# Reshaping a nanobody interface against Fumarase D

An arginine projects from a helix of Fumarase D, a protein from Enterobacterales, placing a positive charge beside a patch of leucines and a tyrosine. The nanobody followed here is modelled on that surface. All structures and effects on binding are computed rather than measured, and they may be mistaken.

Target sequence: MSKLSKQLEQNFDDACQIIGQVAIQKAARGEETTRLLLVEEIKKLAARYKILTGEEHQAMRMAIESLEDNL

Starting nanobody: EVQLVESGGGVVQPGGSLRLSCAASGFDFYYAPMEWVRQAPGKGPEWVSSIFPYGGPTLYADSVKGRFTISRDNSKNTLYLQMNSLRPEDTALYYCARGPLDTVGGSDGDFDYSSQGTLVTVSS

Structure prediction before any mutation:
């Protein structure tokens, strides 16, 4: 298993964690958890991360792309 | 209503340490990115540190990396800033803010910032 393959698995696990936590927390509050609303929340965090670091957060990007794919 | 109350400031010698606290209420703390901003006398606000929700990253301004540690206790709705190896240039009024801020230097875009801050003075 290559170093790139291990990095992709880690990014995928992190993306799942972000999506799951956002969805669970919104649901616990009685908020809607549609794909678009989850994406909106994660995009706000990703934008701040990019402002502060100058770089994309790879797991946040993967989470957004996964939720937006085939919309 | 959003309320943020800072505490823990004081006067310390260079090389000393302080821990700032920010008690939050009126919003769901767990979901919010939280940030520290400081304002030195006669200067504009300067972003210090951010902590992202959901186990996300902690980030620091270059001027404080390695000396300051941001943390949060979601069960107590409290944000912390551990400040070590303090320098005279860290002297400022420190504020916590509910993020995400729109700019690096602190933002007026989401103006839920309603406190007087806590003063940190580093002098010999």
């Amino acid at each position: 298993m290559s170093k790139l393959s291990k990095q992709l698995e880690q990014n995928f696990d992190d993306a799942c964690q972000i999506i799951g936590q956002v969805a669970i927390q919104k649901a616990a509050r009685g908020e809607e958890t549609t794909r678009l609303l989850l994406v909106e929340e994660i995009k706000k965090l990703a934008a701040r991360y990019k402002i502060l670091t100058g770089e994309e957060h790879q797991a946040m990007r993967m989470a957004i792309e996964s939720l937006e794919d085939n919309l | 209503e959003v309320q943020l109350v800072e505490s823990g400031g004081g006067v310390v010698q260079p090389g000393g340490s302080l821990r700032l606290s920010c008690a939050a209420s009126g919003f769901d703390f767990y979901y919010a990115p939280m940030e520290w901003v400081r304002q030195a006398p006669g200067k504009g606000p300067e972003w210090v540190s951010s902590i992202f929700p959901y186990g996300g990253p902690t980030l620091y301004a270059d001027s404080v990396k390695g000396r300051f540690t941001i943390s949060r206790d979601n069960s107590k709705n409290t944000l912390y800033l551990q400040m070590n190896s303090l320098r005279p240039e860290d002297t400022a009024l420190y504020y916590c803010a509910r993020g995400p801020l729109d700019t690096v230097g602190g933002s007026d875009g989401d103006f839920d910032y309603s406190s007087q801050g806590t003063l940190v003075t580093v002098s010999s």

Residues are numbered sequentially along each chain, without an antibody numbering scheme. At the start, the binder's Glu35 forms a salt bridge with that arginine, Arg48, while binder Phe52 lies against the target's Leu45, Arg48, Tyr49, Leu52 and Met60. Each design is made from the baseline, the best design so far, and compared with it. Mutations always refer to the binder.

## 1. Y54T

Binder Tyr54 rests against the target's Gln21, Val22 and Leu45. With threonine in its place, predicted binding is stronger, and Y54T enters the baseline.

Thr54 hydrogen bonds to target Gln21 through both side chain and backbone, and binder Asp28 gains a backbone hydrogen bond to target Gln25. These polar links probably outweigh the loss of a ring that, in this pose, supplies only packing.

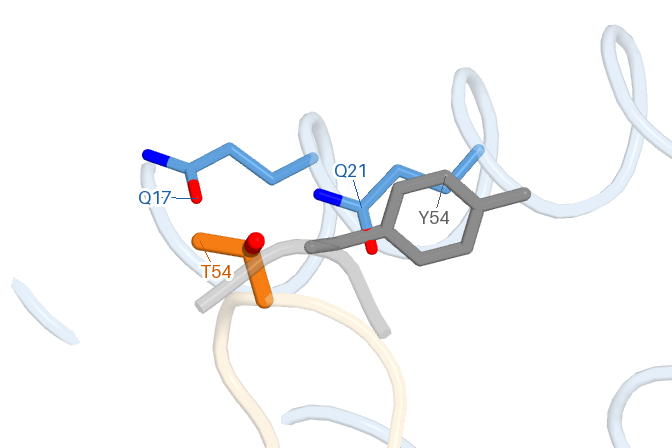
Y54T near Gln17 and Gln21, with the old side chain in gray, the new one in orange and the target's residues in blue. In every panel, a dashed line is a polar contact in that particular model; some don't hold up in repeat predictions, and the text doesn't count them.

## 2. Y31Q

Binder Tyr31 lies against the target's Gln21 and Gln25. Changing it to glutamine is expected to hurt badly.

The model cannot place this variant reliably. A flexible amide may be a poor substitute for the broad face of an aromatic ring, and Tyr31 stays.

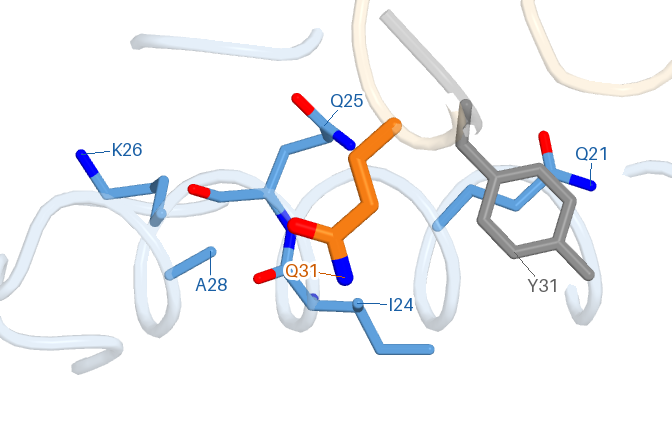
Y31Q beside the target's Gln21, Gln25 and Lys26.

## 3. Y31A, A32N and P100W

Binder Tyr31 contacts target Gln21 and Gln25, and its neighbour Ala32 grazes Gln25. Binder Pro100 meets the target's Lys44, Leu45 and Arg48. With all three replaced, the modelled interface deteriorates sharply.

No dependable pose emerges. Removing one ring while inserting a bulky one elsewhere could spoil the fit, but the effects cannot be separated.

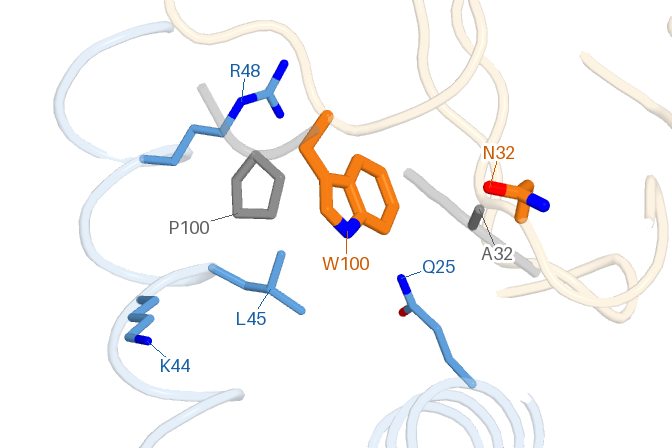
P100W and A32N with the target's Gln25, Lys44, Leu45 and Arg48.

## 4. P33I, T54Y and P100D

Binder Pro33 touches target Leu45, Thr54 hydrogen bonds to target Gln21, and Pro100 sits against target Lys44, Leu45 and Arg48. Predicted binding is much stronger after these mutations, and all three are carried forward.

The pose shifts. Ile33 reaches both Leu45 and Arg48, while Asp100 makes no lasting contact. The restored Tyr54 lies against the target's Gln21, Val22, Gln25, Glu41 and Leu45, and now hydrogen bonds to Glu41. Binder Asp28 trades its bond to Gln25 for a salt bridge with target Arg29, though it also nears the negative target Glu31. Binder Tyr31 gains a hydrogen bond to the Gln25 backbone.

Since the starting nanobody also has Tyr54, the changes at 33 and 100 plausibly allow a pose that uses it better. A position's preference can depend on its surroundings.

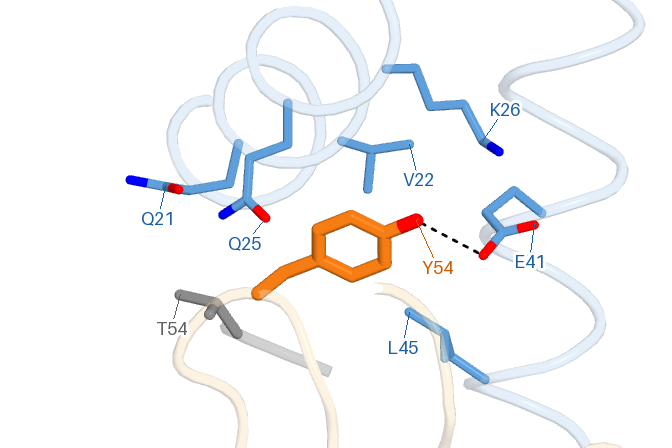
T54Y among the target's Gln21, Val22, Gln25, Glu41 and Leu45.

## 5. Y31F, P53L and Y54F

Binder Tyr31 now hydrogen bonds to the target's Gln25, Arg29 and Glu31, Pro53 touches target Leu45, and Tyr54 bonds to target Glu41. The combination is predicted to be strongly deleterious.

The variant's placement is uncertain. It loses two hydroxyls and a proline that may shape the loop, and this design alone cannot say which matters.

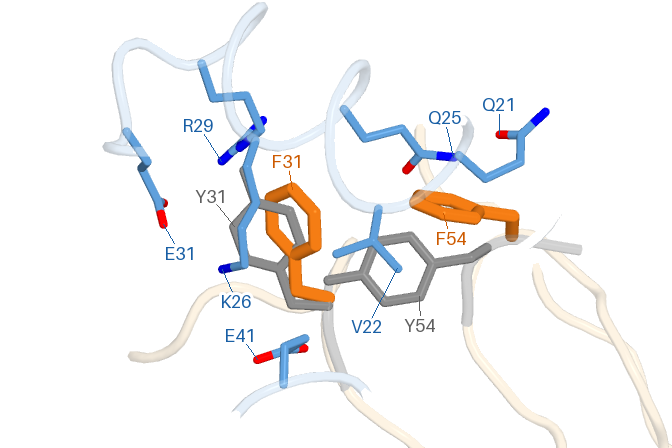
Y31F and Y54F near the target's Gln25, Arg29, Glu31 and Glu41.

## 6. Y30D, P57G and L59F

Binder Tyr30 leans on target Arg29, Pro57 on target Tyr49, and Leu59 on target Tyr49, Leu52 and Thr53. Mutating them together leaves predicted binding far weaker.

There is no trustworthy pose to inspect. Glycine may loosen the loop, or phenylalanine may crowd a surface that leucine fits.

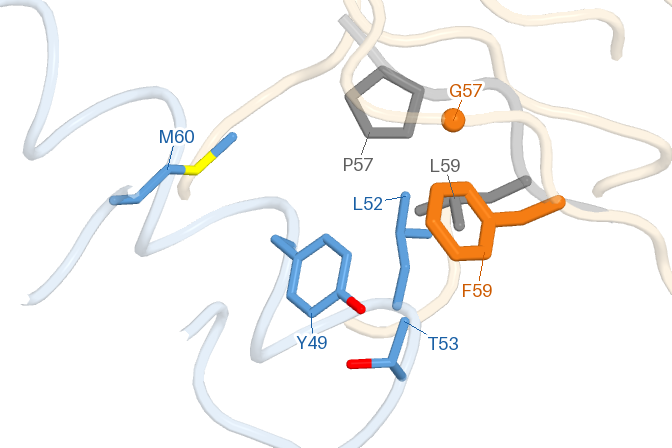
L59F and P57G with the target's Tyr49, Leu52, Thr53 and Met60.

## 7. Y30F, F52H and Y54L

Three binder rings change: Tyr30 on target Arg29, Phe52 in the patch around target Leu45 and Tyr49, and Tyr54 beside target Glu41. The modelled interface deteriorates greatly.

In a shifted pose, Phe30 moves to target Gln25. His52 hydrogen bonds to the Leu45 backbone but misses target Met60, and Leu54 keeps only Leu45. Binder Tyr31 takes over the bond to Glu41, which apparently cannot repay the thinner packing.

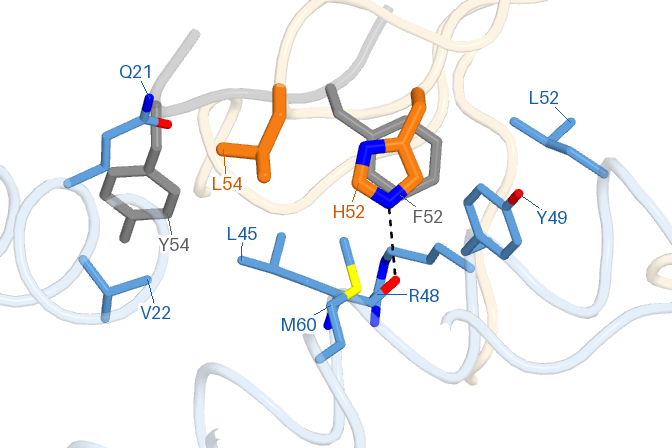
F52H and Y54L near the target's Gln21, Leu45, Tyr49 and Met60.

## 8. I33F, Y54H and G99A

Binder Ile33 contacts target Leu45 and Arg48, Tyr54 bonds to target Glu41, and Gly99 makes a backbone hydrogen bond to Arg48. These replacements are expected to hurt severely.

The nanobody adopts a different pose. Phe33 only brushes target Gln25, His54 rests on target Gln21, and Ala99 has no consistent partner. The larger residues at 33 and 99 may not fit around Arg48.

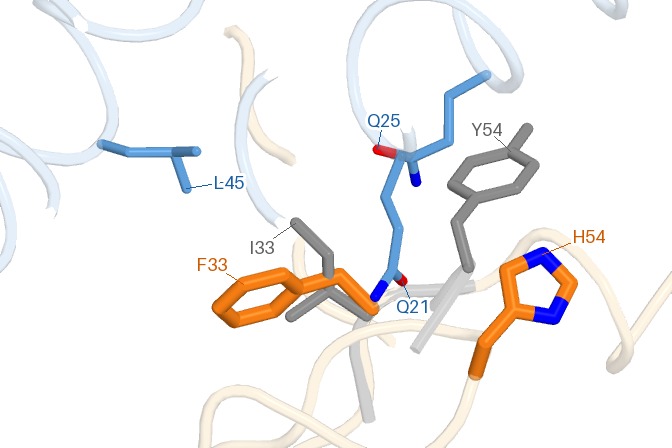
Y54H and I33F with the target's Gln21, Gln25 and Leu45.

## 9. D28E, Y30D and F52D

Binder Asp28 and Tyr30 both engage target Arg29, while Phe52 covers the hydrophobic patch. Predicted binding is much weaker for this acidic trio.

The model settles on no clear arrangement. F52D is a natural suspect because burying a carboxylate among leucines is costly, although it is not tested alone.

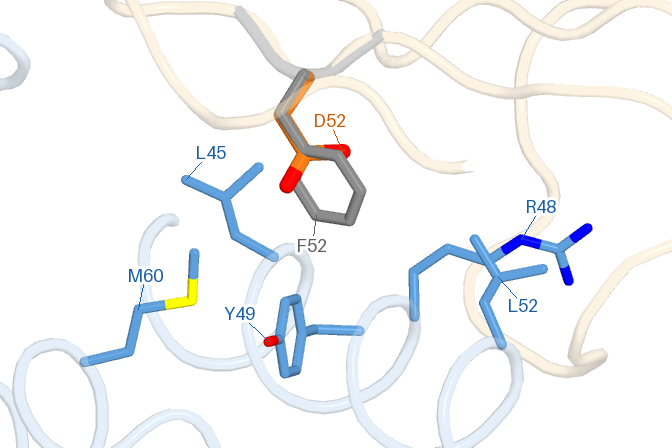
F52D among the target's Leu45, Arg48, Tyr49, Leu52 and Met60.

## 10. E35W, F52Y and G99N

All three original residues meet target Arg48: Glu35 by a salt bridge, Phe52 by packing and Gly99 through its backbone. Changing them is predicted to be highly deleterious.

No reliable complex results. Tryptophan cannot balance the arginine's charge, and added bulk at all three positions probably compounds the loss.

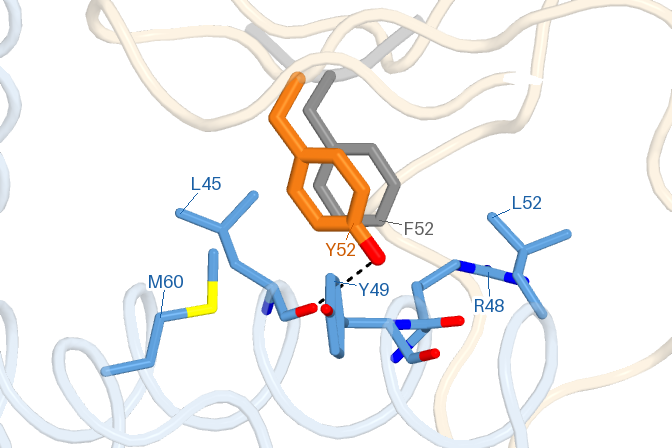
F52Y beside the target's Leu45, Arg48, Tyr49, Leu52 and Met60.

## 11. F52Y, Y54H and G99V

This design alters binder Phe52 on the hydrophobic patch, Tyr54 at target Glu41 and Gly99 at target Arg48. The modelled interface deteriorates steeply.

The pose is unresolved even with binder Glu35 intact, so keeping that charge seems insufficient when the surrounding fit changes.

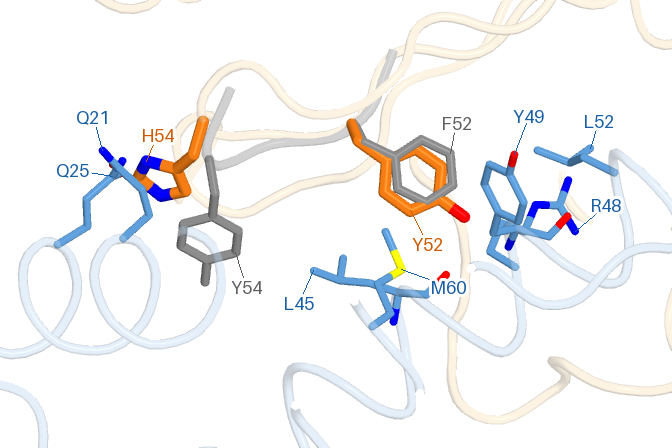
Y54H and F52Y near the target's Gln21, Leu45, Arg48 and Tyr49.

## 12. D28N, Y30F and Y31F

Binder Asp28 pairs with target Arg29, Tyr30 rests on that arginine, and Tyr31 hydrogen bonds to target Gln25, Arg29 and Glu31. Together the mutations are predicted to be neutral, and the baseline stays.

Asn28 gives up the salt bridge but replaces a likely repulsion from Glu31 with a hydrogen bond. Both phenylalanines preserve the tyrosines' packing, suggesting that these two hydroxyls are dispensable.

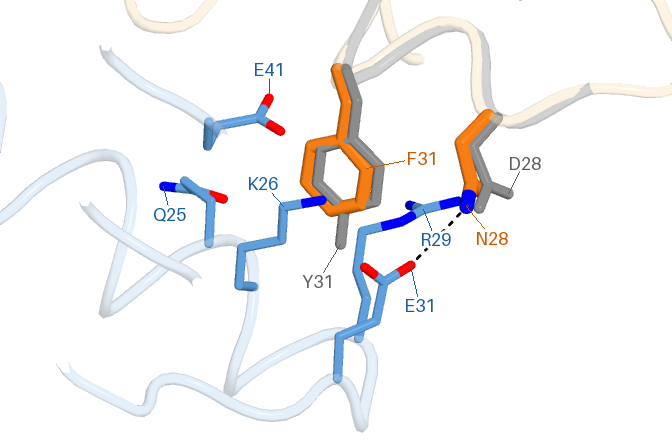
Y31F and D28N with the target's Gln25, Lys26, Arg29 and Glu31.

## 13. Y31F, Y54G and G99N

Binder Tyr31 lies along target Gln25, Lys26, Arg29 and Glu31, Tyr54 reaches from target Gln21 to Glu41, and Gly99 bonds to target Arg48. Predicted binding becomes far weaker.

Phe31 retains Gln25 and Lys26, Gly54 scarcely reaches Gln21, and Asn99 touches Arg48 without the backbone bond. Because Y31F is tolerated in design 12, the other two mutations are likelier causes.

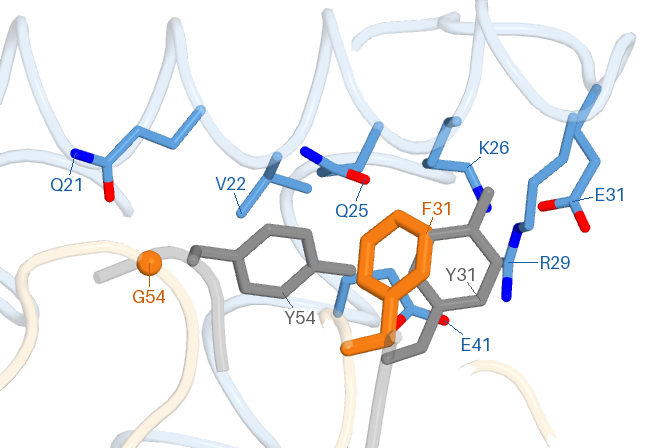
Y31F and Y54G near the target's Gln21, Gln25, Lys26 and Glu41.

## 14. D28M, Y31W and P53E

Binder Asp28 and Tyr31 contact target Arg29, and Pro53 sits on target Leu45. This set is expected to hurt a great deal.

Without a credible pose, any explanation is tentative. The salt bridge is removed, tryptophan may be oversized, and glutamate brings charge toward a leucine.

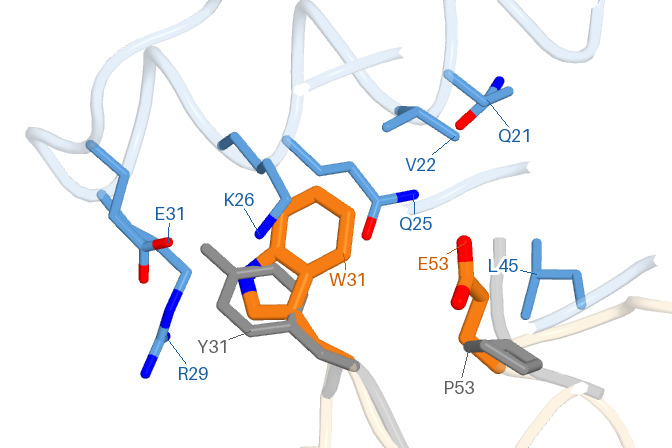
Y31W and P53E with the target's Gln25, Arg29 and Leu45.

## 15. Y54F

Binder Tyr54 hydrogen bonds to target Glu41, and phenylalanine removes only its hydroxyl. Predicted binding is weaker, so tyrosine remains.

Phe54 still touches the target's Gln21, Val22, Gln25 and Leu45 but loses Glu41. Binder Tyr31 gains a bond to the backbone of target Lys26, evidently too little to compensate. This single mutation is the clearest evidence that the hydroxyl at 54 contributes.

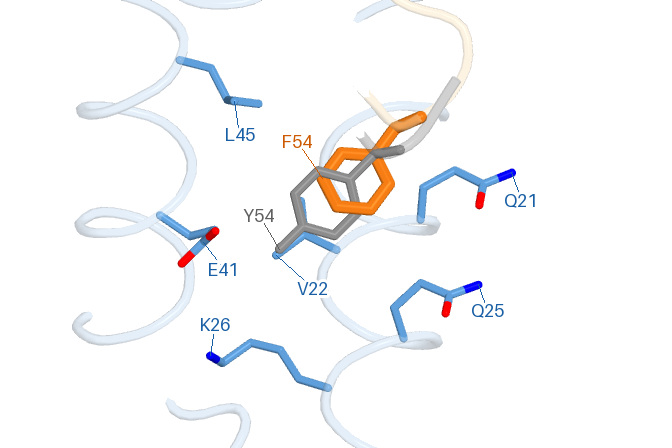
Y54F among the target's Gln21, Val22, Gln25, Glu41 and Leu45.

## 16. Y30E, Y31F and D108P

Binder Tyr30 rests on target Arg29, Tyr31 bonds to target Gln25, Arg29 and Glu31, and Asp108 has no stable target contact. The modelled interface improves, and all three mutations join the baseline.

Glu30 still lies against Arg29 and adds a salt bridge to it. Phe31 covers target Gln25, Lys26 and Arg29, while Pro108 finds no regular partner. The new charge pair is a plausible source of the gain, though an indirect effect of proline on its loop cannot be excluded.

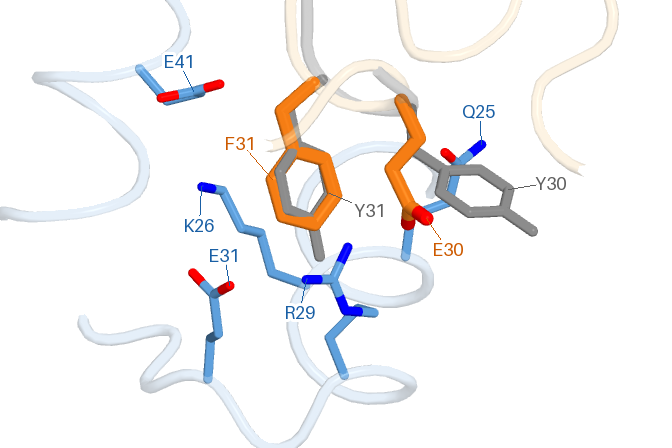
Y31F and Y30E beside the target's Gln25, Lys26, Arg29 and Glu31.

## 17. F52M, P53N and Y54F

Binder Phe52, Pro53 and Tyr54 all touch target Leu45, with the two rings extending to target Met60 and Glu41 respectively. Replacing this stretch is predicted to be very deleterious.

In a different pose, Met52 contacts only target Gln21 and Leu45, Asn53 makes a backbone hydrogen bond to Gln21, and Phe54 moves to target Gln17. The loss exceeds that of Y54F alone in design 15, suggesting that the changes at 52 or 53 add to it.

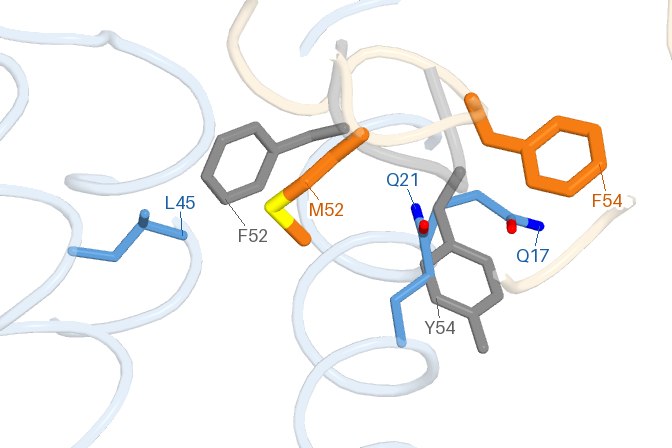
Y54F and F52M with the target's Gln17, Gln21 and Leu45.

## What the predictions favor

Design 16 is the best overall, differing from the start by Y30E, Y31F, P33I, P100D and D108P. Its predicted binding is much stronger than the starting nanobody's, and its interface is modelled with confidence.

Final sequence: EVQLVESGGGVVQPGGSLRLSCAASGFDFEFAIMEWVRQAPGKGPEWVSSIFPYGGPTLYADSVKGRFTISRDNSKNTLYLQMNSLRPEDTALYYCARGDLDTVGGSPGDFDYSSQGTLVTVSS

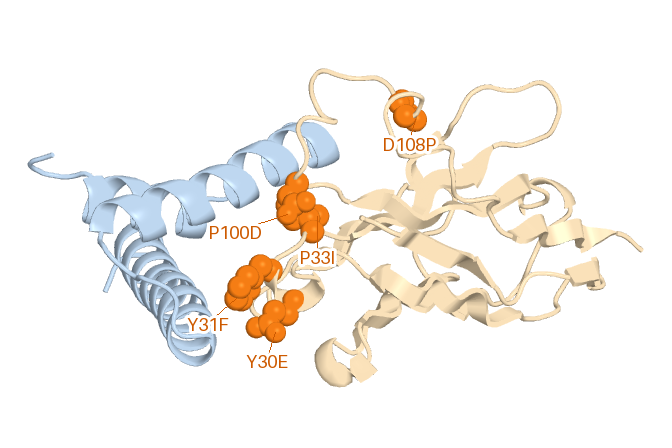
The final complex, with the target in pale blue, the binder in pale orange and side chains that differ from the start as orange spheres.

The predictions favor hydrophobic cover for the target's Leu45, Tyr49, Leu52 and Met60. Binder Phe52 is central, flanked by Ile33, Trp47, Pro53, Pro57 and Leu59. Beside that patch, target Arg48 is met by an acid at binder position 35 and by the backbone of Gly99.

At binder position 54, they favor a side chain placed to make a hydrogen bond, which in the final pose means tyrosine reaching target Glu41. Position 31 suits a phenylalanine or tyrosine ring along target Gln25 and Lys26, and acids at 28 and 30 complement target Arg29.

The clearest things to avoid are glutamine at binder position 31 and loss of the hydroxyl at 54, each tested alone. Every design that replaces binder Phe52, Pro53 or Gly99 also has much weaker predicted binding. Those mutations always come with others, so the case for keeping each residue is suggestive rather than settled.